Q: The target is a nucleotidyltransferase family protein from Gammaproteobacteria: MLLNNNDKQTILDILDNDIKNNVELWAFGSRVNNRAHSGSDLDLVIKTKDDKPLDFKEFVDFKESLRESNIPFLVDVMDWNRIPESFKDNIKQQYEVLK

The starting binder is a nanobody: QVQLQESGGGLVQAGGSLRLSCAASERTFILFTIGWFRQGPGKEREFAAAINGRNGNTYYADSVKGRFTISRDNDKNTVYLQMNSLKPDDTAVYYCAASETGLPEFLSSPEMYNYWGQGTQVTVSS

Predicted starting complex, target first:
Amino acid sequence: MLLNNNDKQTILDILDNDIKNNVELWAFGSRVNNRAHSGSDLDLVIKTKDDKPLDFKEFVDFKESLRESNIPFLVDVMDWNRIPESFKDNIKQQYEVLK
Amino acid sequence: QVQLQESGGGLVQAGGSLRLSCAASERTFILFTIGWFRQGPGKEREFAAAINGRNGNTYYADSVKGRFTISRDNDKNTVYLQMNSLKPDDTAVYYCAASETGLPEFLSSPEMYNYWGQGTQVTVSS
Repeated sequence: MLLNNNDKQTILDILDNDIKNNVELWAFGSRVNNRAHSGSDLDLVIKTKDDKPLDFKEFVDFKESLRESNIPFLVDVMDWNRIPESFKDNIKQQYEVLK
Repeated sequence: QVQLQESGGGLVQAGGSLRLSCAASERTFILFTIGWFRQGPGKEREFAAAINGRNGNTYYADSVKGRFTISRDNDKNTVYLQMNSLKPDDTAVYYCAASETGLPEFLSSPEMYNYWGQGTQVTVSS
């Protein structure tokens, strides 16, 4: 996966600050499937361990904190429990666990 | 929650133009992807165009490329769909929608849009 340790740690720190639920964080898309360059978007999905959707305000605050961070590329994030089942199958084809 | 309001629909002759507007909250406008879908009589809802709120990248269905232009006004938190060279087949209810993702491969699927406006009717007469 094309993601340096400093940017990864920044994401994990923001996640711990903004999201109170116990979660996994998955990366997928071009940075995971060898189609990325240094400016490519990072595609993330948050999976709650209790299988309930994230609080909407916490989720939106997390998106905003990522936008305001020093990460030099776009970080796209979805809530696993708000994705249609058909698209979960697409993500499951190739992903990496960040947390 | 995300709130979206379409406007600008109406009746137009073939070959004419219309501009649709989608007003959103500031957070929606900058954090989500805004897309336009349309539903013609007896048809399923189909993708027309989308713009990513974070980077401004635009995406179009093949059926509208070269005729429709999606754009945004950051000061007004509004997304526009400029529709030129309109055809009777463009007659539809046009919906503004918002998605959590900016991934191009997901943007043509209505299921990836969690929030929808009420719709605005566009009628193109021959």

Where do they meet?

A: The site combines a helical stretch of the target, from Phe56 to Arg67, with a region running from Leu74 to Phe87. The nanobody's CDR1 loop lies against the helix, CDR2 reaches Leu74, and CDR3 covers much of the rest. Numbering is sequential along each chain, not an antibody scheme. All structures and binding effects here are computed predictions, not laboratory measurements.

Q: Call the best binder so far the parent sequence. What do the swaps N52Q and E100P do to it?

A: The mutant is predicted to bind worse. Binder Glu100 forms a salt bridge with target Arg82 and a hydrogen bond to the backbone of target Asp79, and proline can make neither. That is the likelier cause, since position 52 has no steady contact before or after.

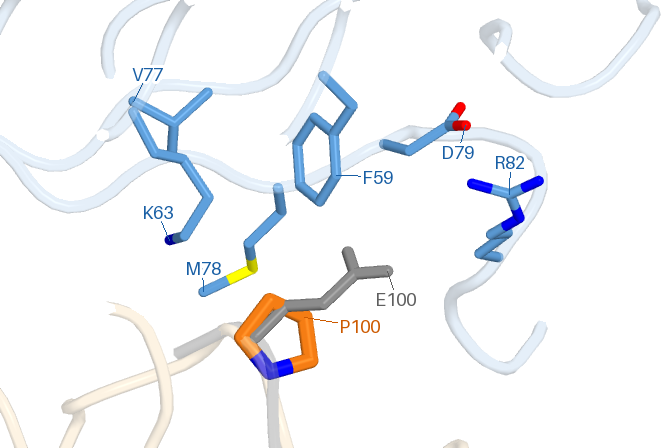
E100P, with the old side chain gray, the new one orange, and target residues including Phe59, Asp79 and Arg82 blue. In every panel, a dashed line is a polar contact in that particular model; only those that persist from model to model count as bonds in the text.

Q: What about T101N with L103N?

A: This is a poorer predicted binder. In CDR3, position 101 loses its hydrogen bond to target Asp76. Position 103 gains a backbone bond there but leaves target Phe28 and Asp43, suggesting that a polar amide replaces leucine's packing poorly.

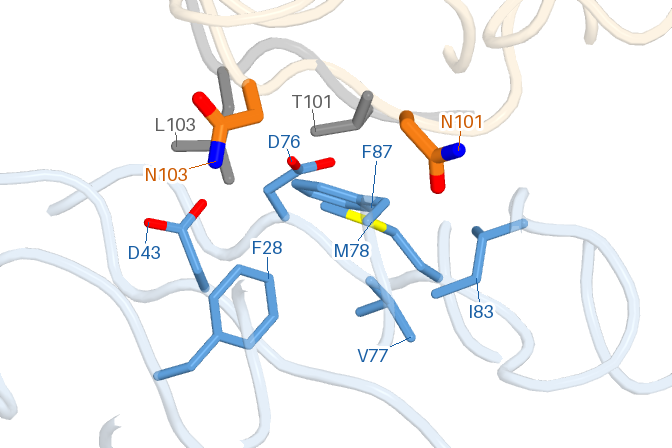
L103N and T101N near target Phe28, Asp43, Asp76 and Met78.

Q: And L31G with R54S?

A: It is expected to be a weaker binder. Binder Leu31 rests against target Lys63, Glu64 and Arg67, whose long side chains offer hydrocarbon surface, whereas glycine makes only a backbone hydrogen bond to Lys63. The short serine also loses target Leu74 and Val75, so either swap could be responsible.

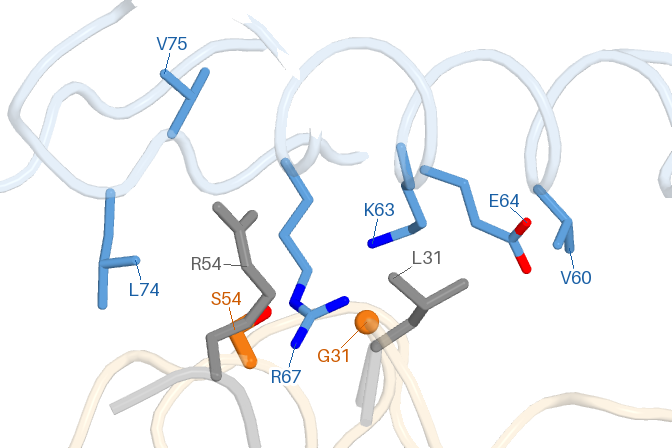
L31G and R54S with target Lys63, Glu64, Arg67 and Leu74.

Q: How do N55G and S109P fare?

A: Together they make a poorer predicted binder. Binder Asn55 touches target Leu74, and binder Ser109 touches target Phe87. Neither replacement keeps its contact, probably leaving these hydrophobic residues less covered.

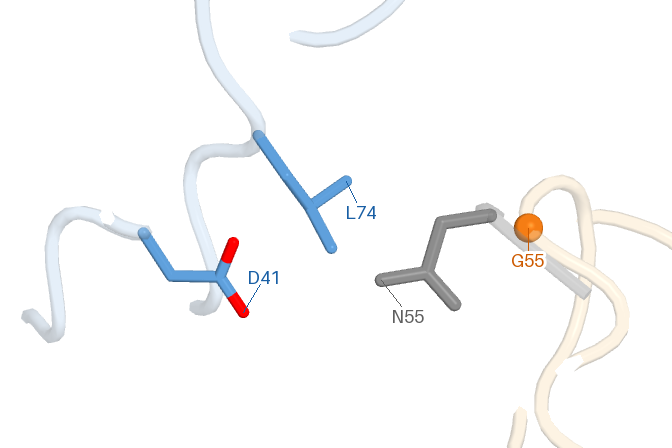
N55G beside target Asp41 and Leu74.

Q: What happens with L31Y and T101N?

A: The mutant is predicted to bind far worse. It has no reliable placement on the target, so its contacts cannot be read. Tyrosine may be too bulky for leucine's place on the helix, but it is not tested alone.

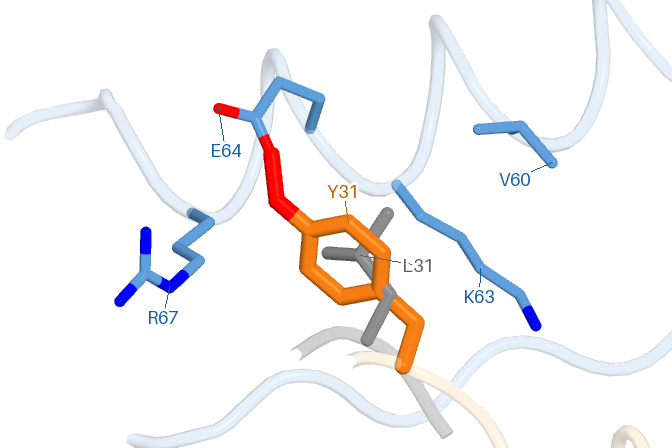
L31Y with target Val60, Lys63, Glu64 and Arg67.

Q: And F32L with E100D?

A: A much weaker binder is expected, again with no dependable bound arrangement. In the parent sequence, Phe32 lies against target Phe56 and Val60, while Glu100 reaches target Arg82. Shrinking both may loosen two anchors at once.

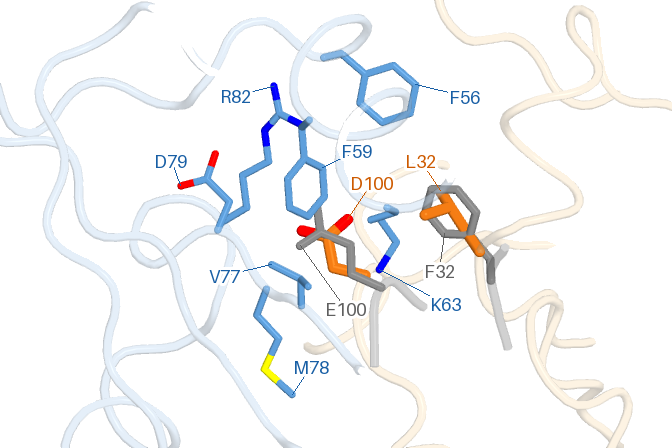
E100D and F32L near target Phe56, Phe59 and Arg82.

Q: What about R54Q with F106Y?

A: This mutant is predicted to bind better and becomes the parent sequence. Binder Gln54 stays against target Leu74 but loses arginine's hydrogen bond to the target's Val75 backbone. Binder Tyr106 meets target Phe87 just as phenylalanine does. These contacts do not explain the gain.

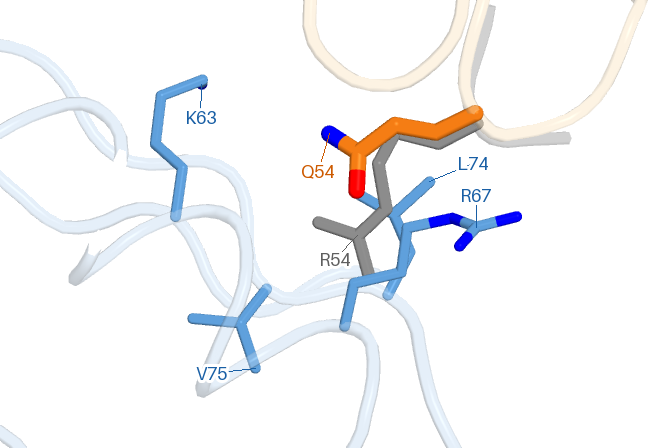
R54Q beside target Leu74 and Val75.

Q: What do R27N and Y115I do?

A: They give a far poorer predicted binder. Binder Arg27 lies across target Val60 and forms salt bridges with Asp61 and Glu64, all lost with the short, neutral asparagine. Isoleucine at 115 only grazes target Phe56, where tyrosine's ring fits closely. Both losses plausibly matter.

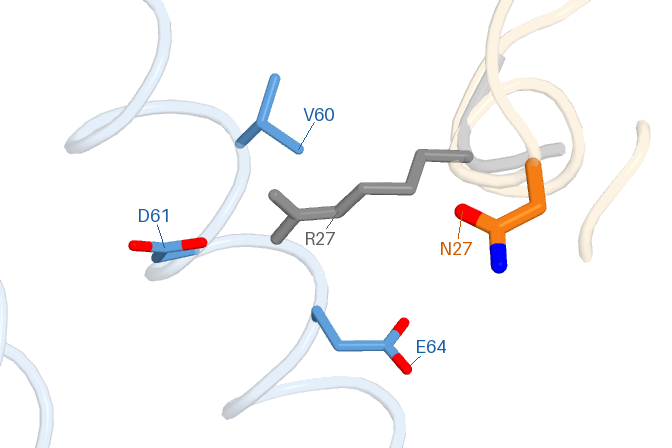
R27N with target Val60, Asp61 and Glu64.

Q: And L31T with F32P?

A: The pair is predicted to bind worse. Both CDR1 positions lose their hold on the target helix, and the proline only brushes target Asp76. Binder Phe29 now meets the helix, while binder Arg27 approaches the like-charged target Arg67, suggesting an unfavorable shift of the loop.

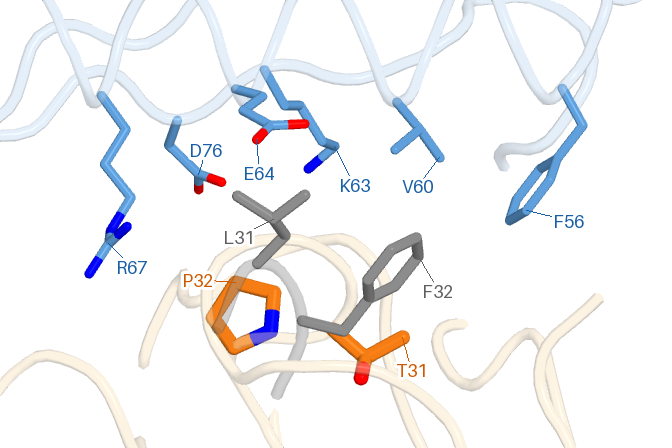
F32P and L31T near target Phe56, Val60, Lys63 and Asp76.

Q: How about R27L with L31I?

A: It is expected to be a weaker binder. The isoleucine still meets the target helix, at Val60 and Lys63, but the leucine finds no steady partner. Losing arginine's salt bridges is the likelier cost.

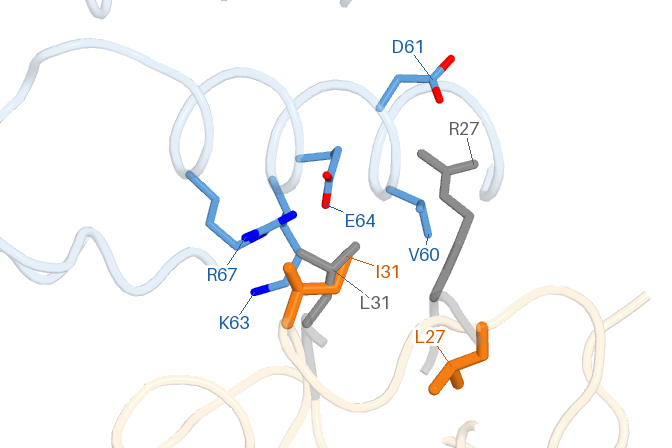
L31I and R27L with target Val60, Asp61, Lys63 and Glu64.

Q: What comes of F29L and L107V?

A: The result is a better predicted binder, and both swaps carry forward. Neither position touches the target steadily, before or after. Binder Leu31 regains contact with target Arg67, so an indirect effect on loop shape is possible, but the cause is unclear.

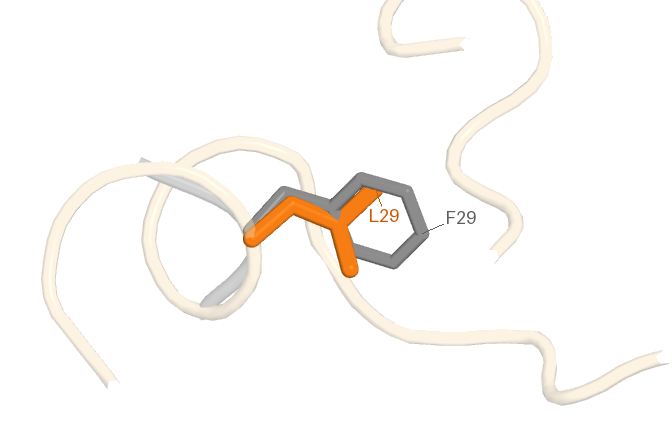
F29L, with no target residue close enough to be drawn.

Q: And E100L with N114K?

A: This mutant is predicted to bind much worse. The leucine still touches target Arg82 but loses glutamate's salt bridge and hydrogen bonds. The lysine gives up asparagine's hydrogen bond to the Arg82 backbone, and its positive charge may be unwelcome there.

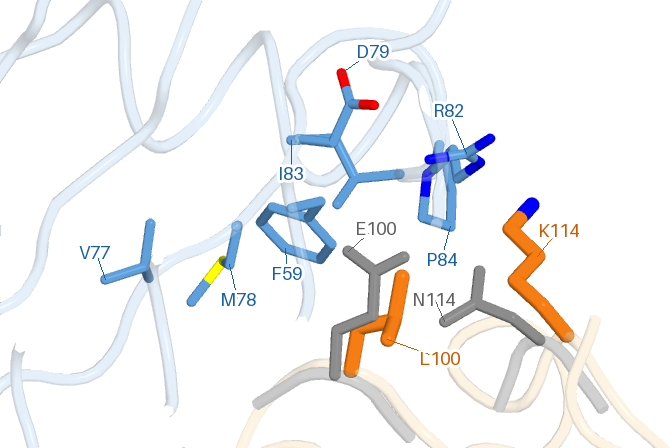
E100L and N114K near target Phe59, Asp79 and Arg82.

Q: What about T28I with Y115W?

A: A stronger binder is expected, so this becomes the parent sequence. Binder Trp115 keeps the contact with target Phe56 and also reaches target Arg82. Broad aromatic rings pair well with arginine, which may explain the gain, though an indirect contribution from binder Ile28, which has no steady contact, cannot be excluded.

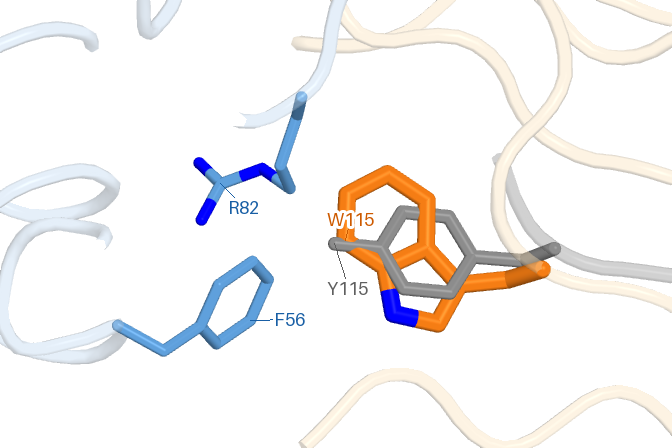
Y115W with target Phe56 and Arg82.

Q: How do R27Y and Q54A compare?

A: They are predicted to bind worse. Alanine still touches target Leu74, but tyrosine only skims target Glu64. As with the other replacements for binder Arg27, the acidic patch loses its positive partner, which probably accounts for the decline.

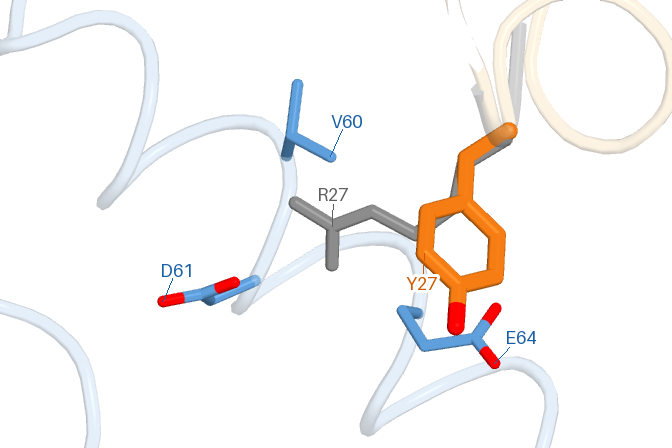
R27Y beside target Val60, Asp61 and Glu64.

Q: And I30V with E100D?

A: That is a poorer predicted binder. Valine preserves the contact with target Arg67. Aspartate keeps the charge and the hydrogen bond to target Asp79, yet loses the salt bridge to target Arg82, apparently because it is one carbon too short.

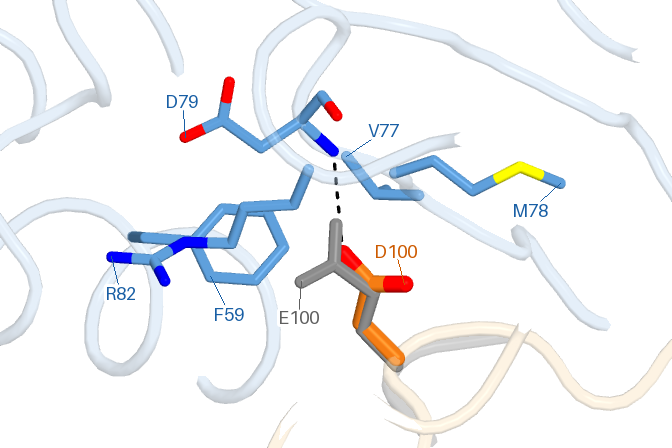
E100D with target Met78, Asp79 and Arg82.

Q: What do N55V and E100L give?

A: The mutant is expected to be a weaker binder. Valine stays on target Leu74, and leucine rests against target Phe59 and Arg82. The salt bridge and the Asp79 hydrogen bond disappear, suggesting that packing alone cannot replace them.

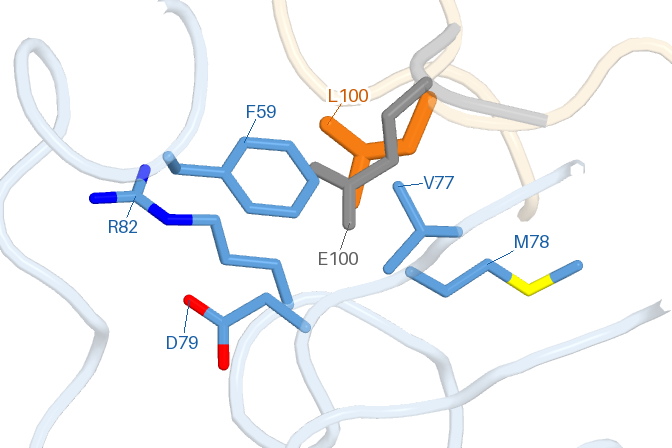
E100L near target Phe59, Asp79 and Arg82.

Q: What about E100D with Y106F?

A: It is predicted to bind worse. Aspartate again misses target Arg82. Phenylalanine stays against target Phe87 but lacks the hydroxyl group of binder Tyr106, which in this parent sequence hydrogen-bonds to target Asn90. Either loss could contribute.

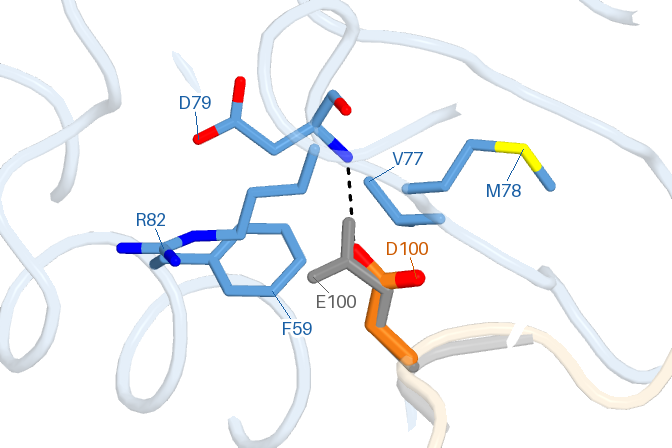
E100D beside target Phe59, Met78 and Arg82.

Q: Which design is best overall?

A: The one carrying T28I, F29L, R54Q, F106Y, L107V and Y115W. It is predicted to bind far better than the start, with a confidently modelled interface: QVQLQESGGGLVQAGGSLRLSCAASERILILFTIGWFRQGPGKEREFAAAINGQNGNTYYADSVKGRFTISRDNDKNTVYLQMNSLKPDDTAVYYCAASETGLPEYVSSPEMYNWWGQGTQVTVSS

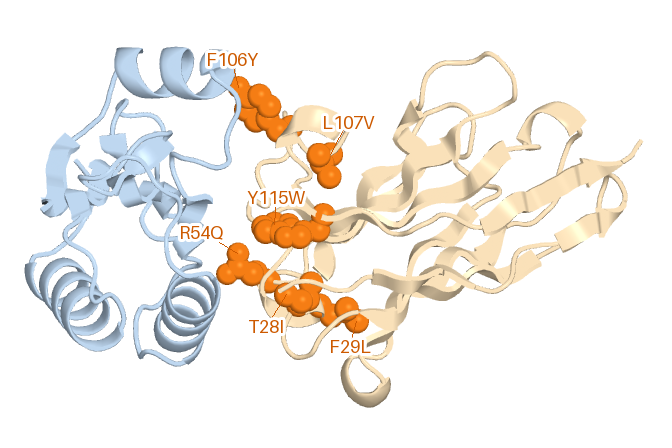
The final complex, with the target pale blue, the binder pale orange and the side chains that differ from the start as orange spheres.

Q: What does this target want from a binder?

A: The predictions favor two long, charged binder residues: Arg27 facing target Asp61 and Glu64, and Glu100 reaching target Arg82. They also favor hydrophobic Leu31 and Phe32 against the target helix, a broad ring at 115 spanning target Phe56 and Arg82, and tyrosine at 106 beside target Phe87 and Asn90. Binder Thr101 and Asn114 supply hydrogen bonds, Leu103 covers target Phe28, and positions 54 and 55 cover target Leu74.

The predictions disfavor neutralizing either charged anchor, shortening Glu100, or trading packing side chains for glycine or proline. Because the swaps all come in pairs, each preference at a single position remains an inference.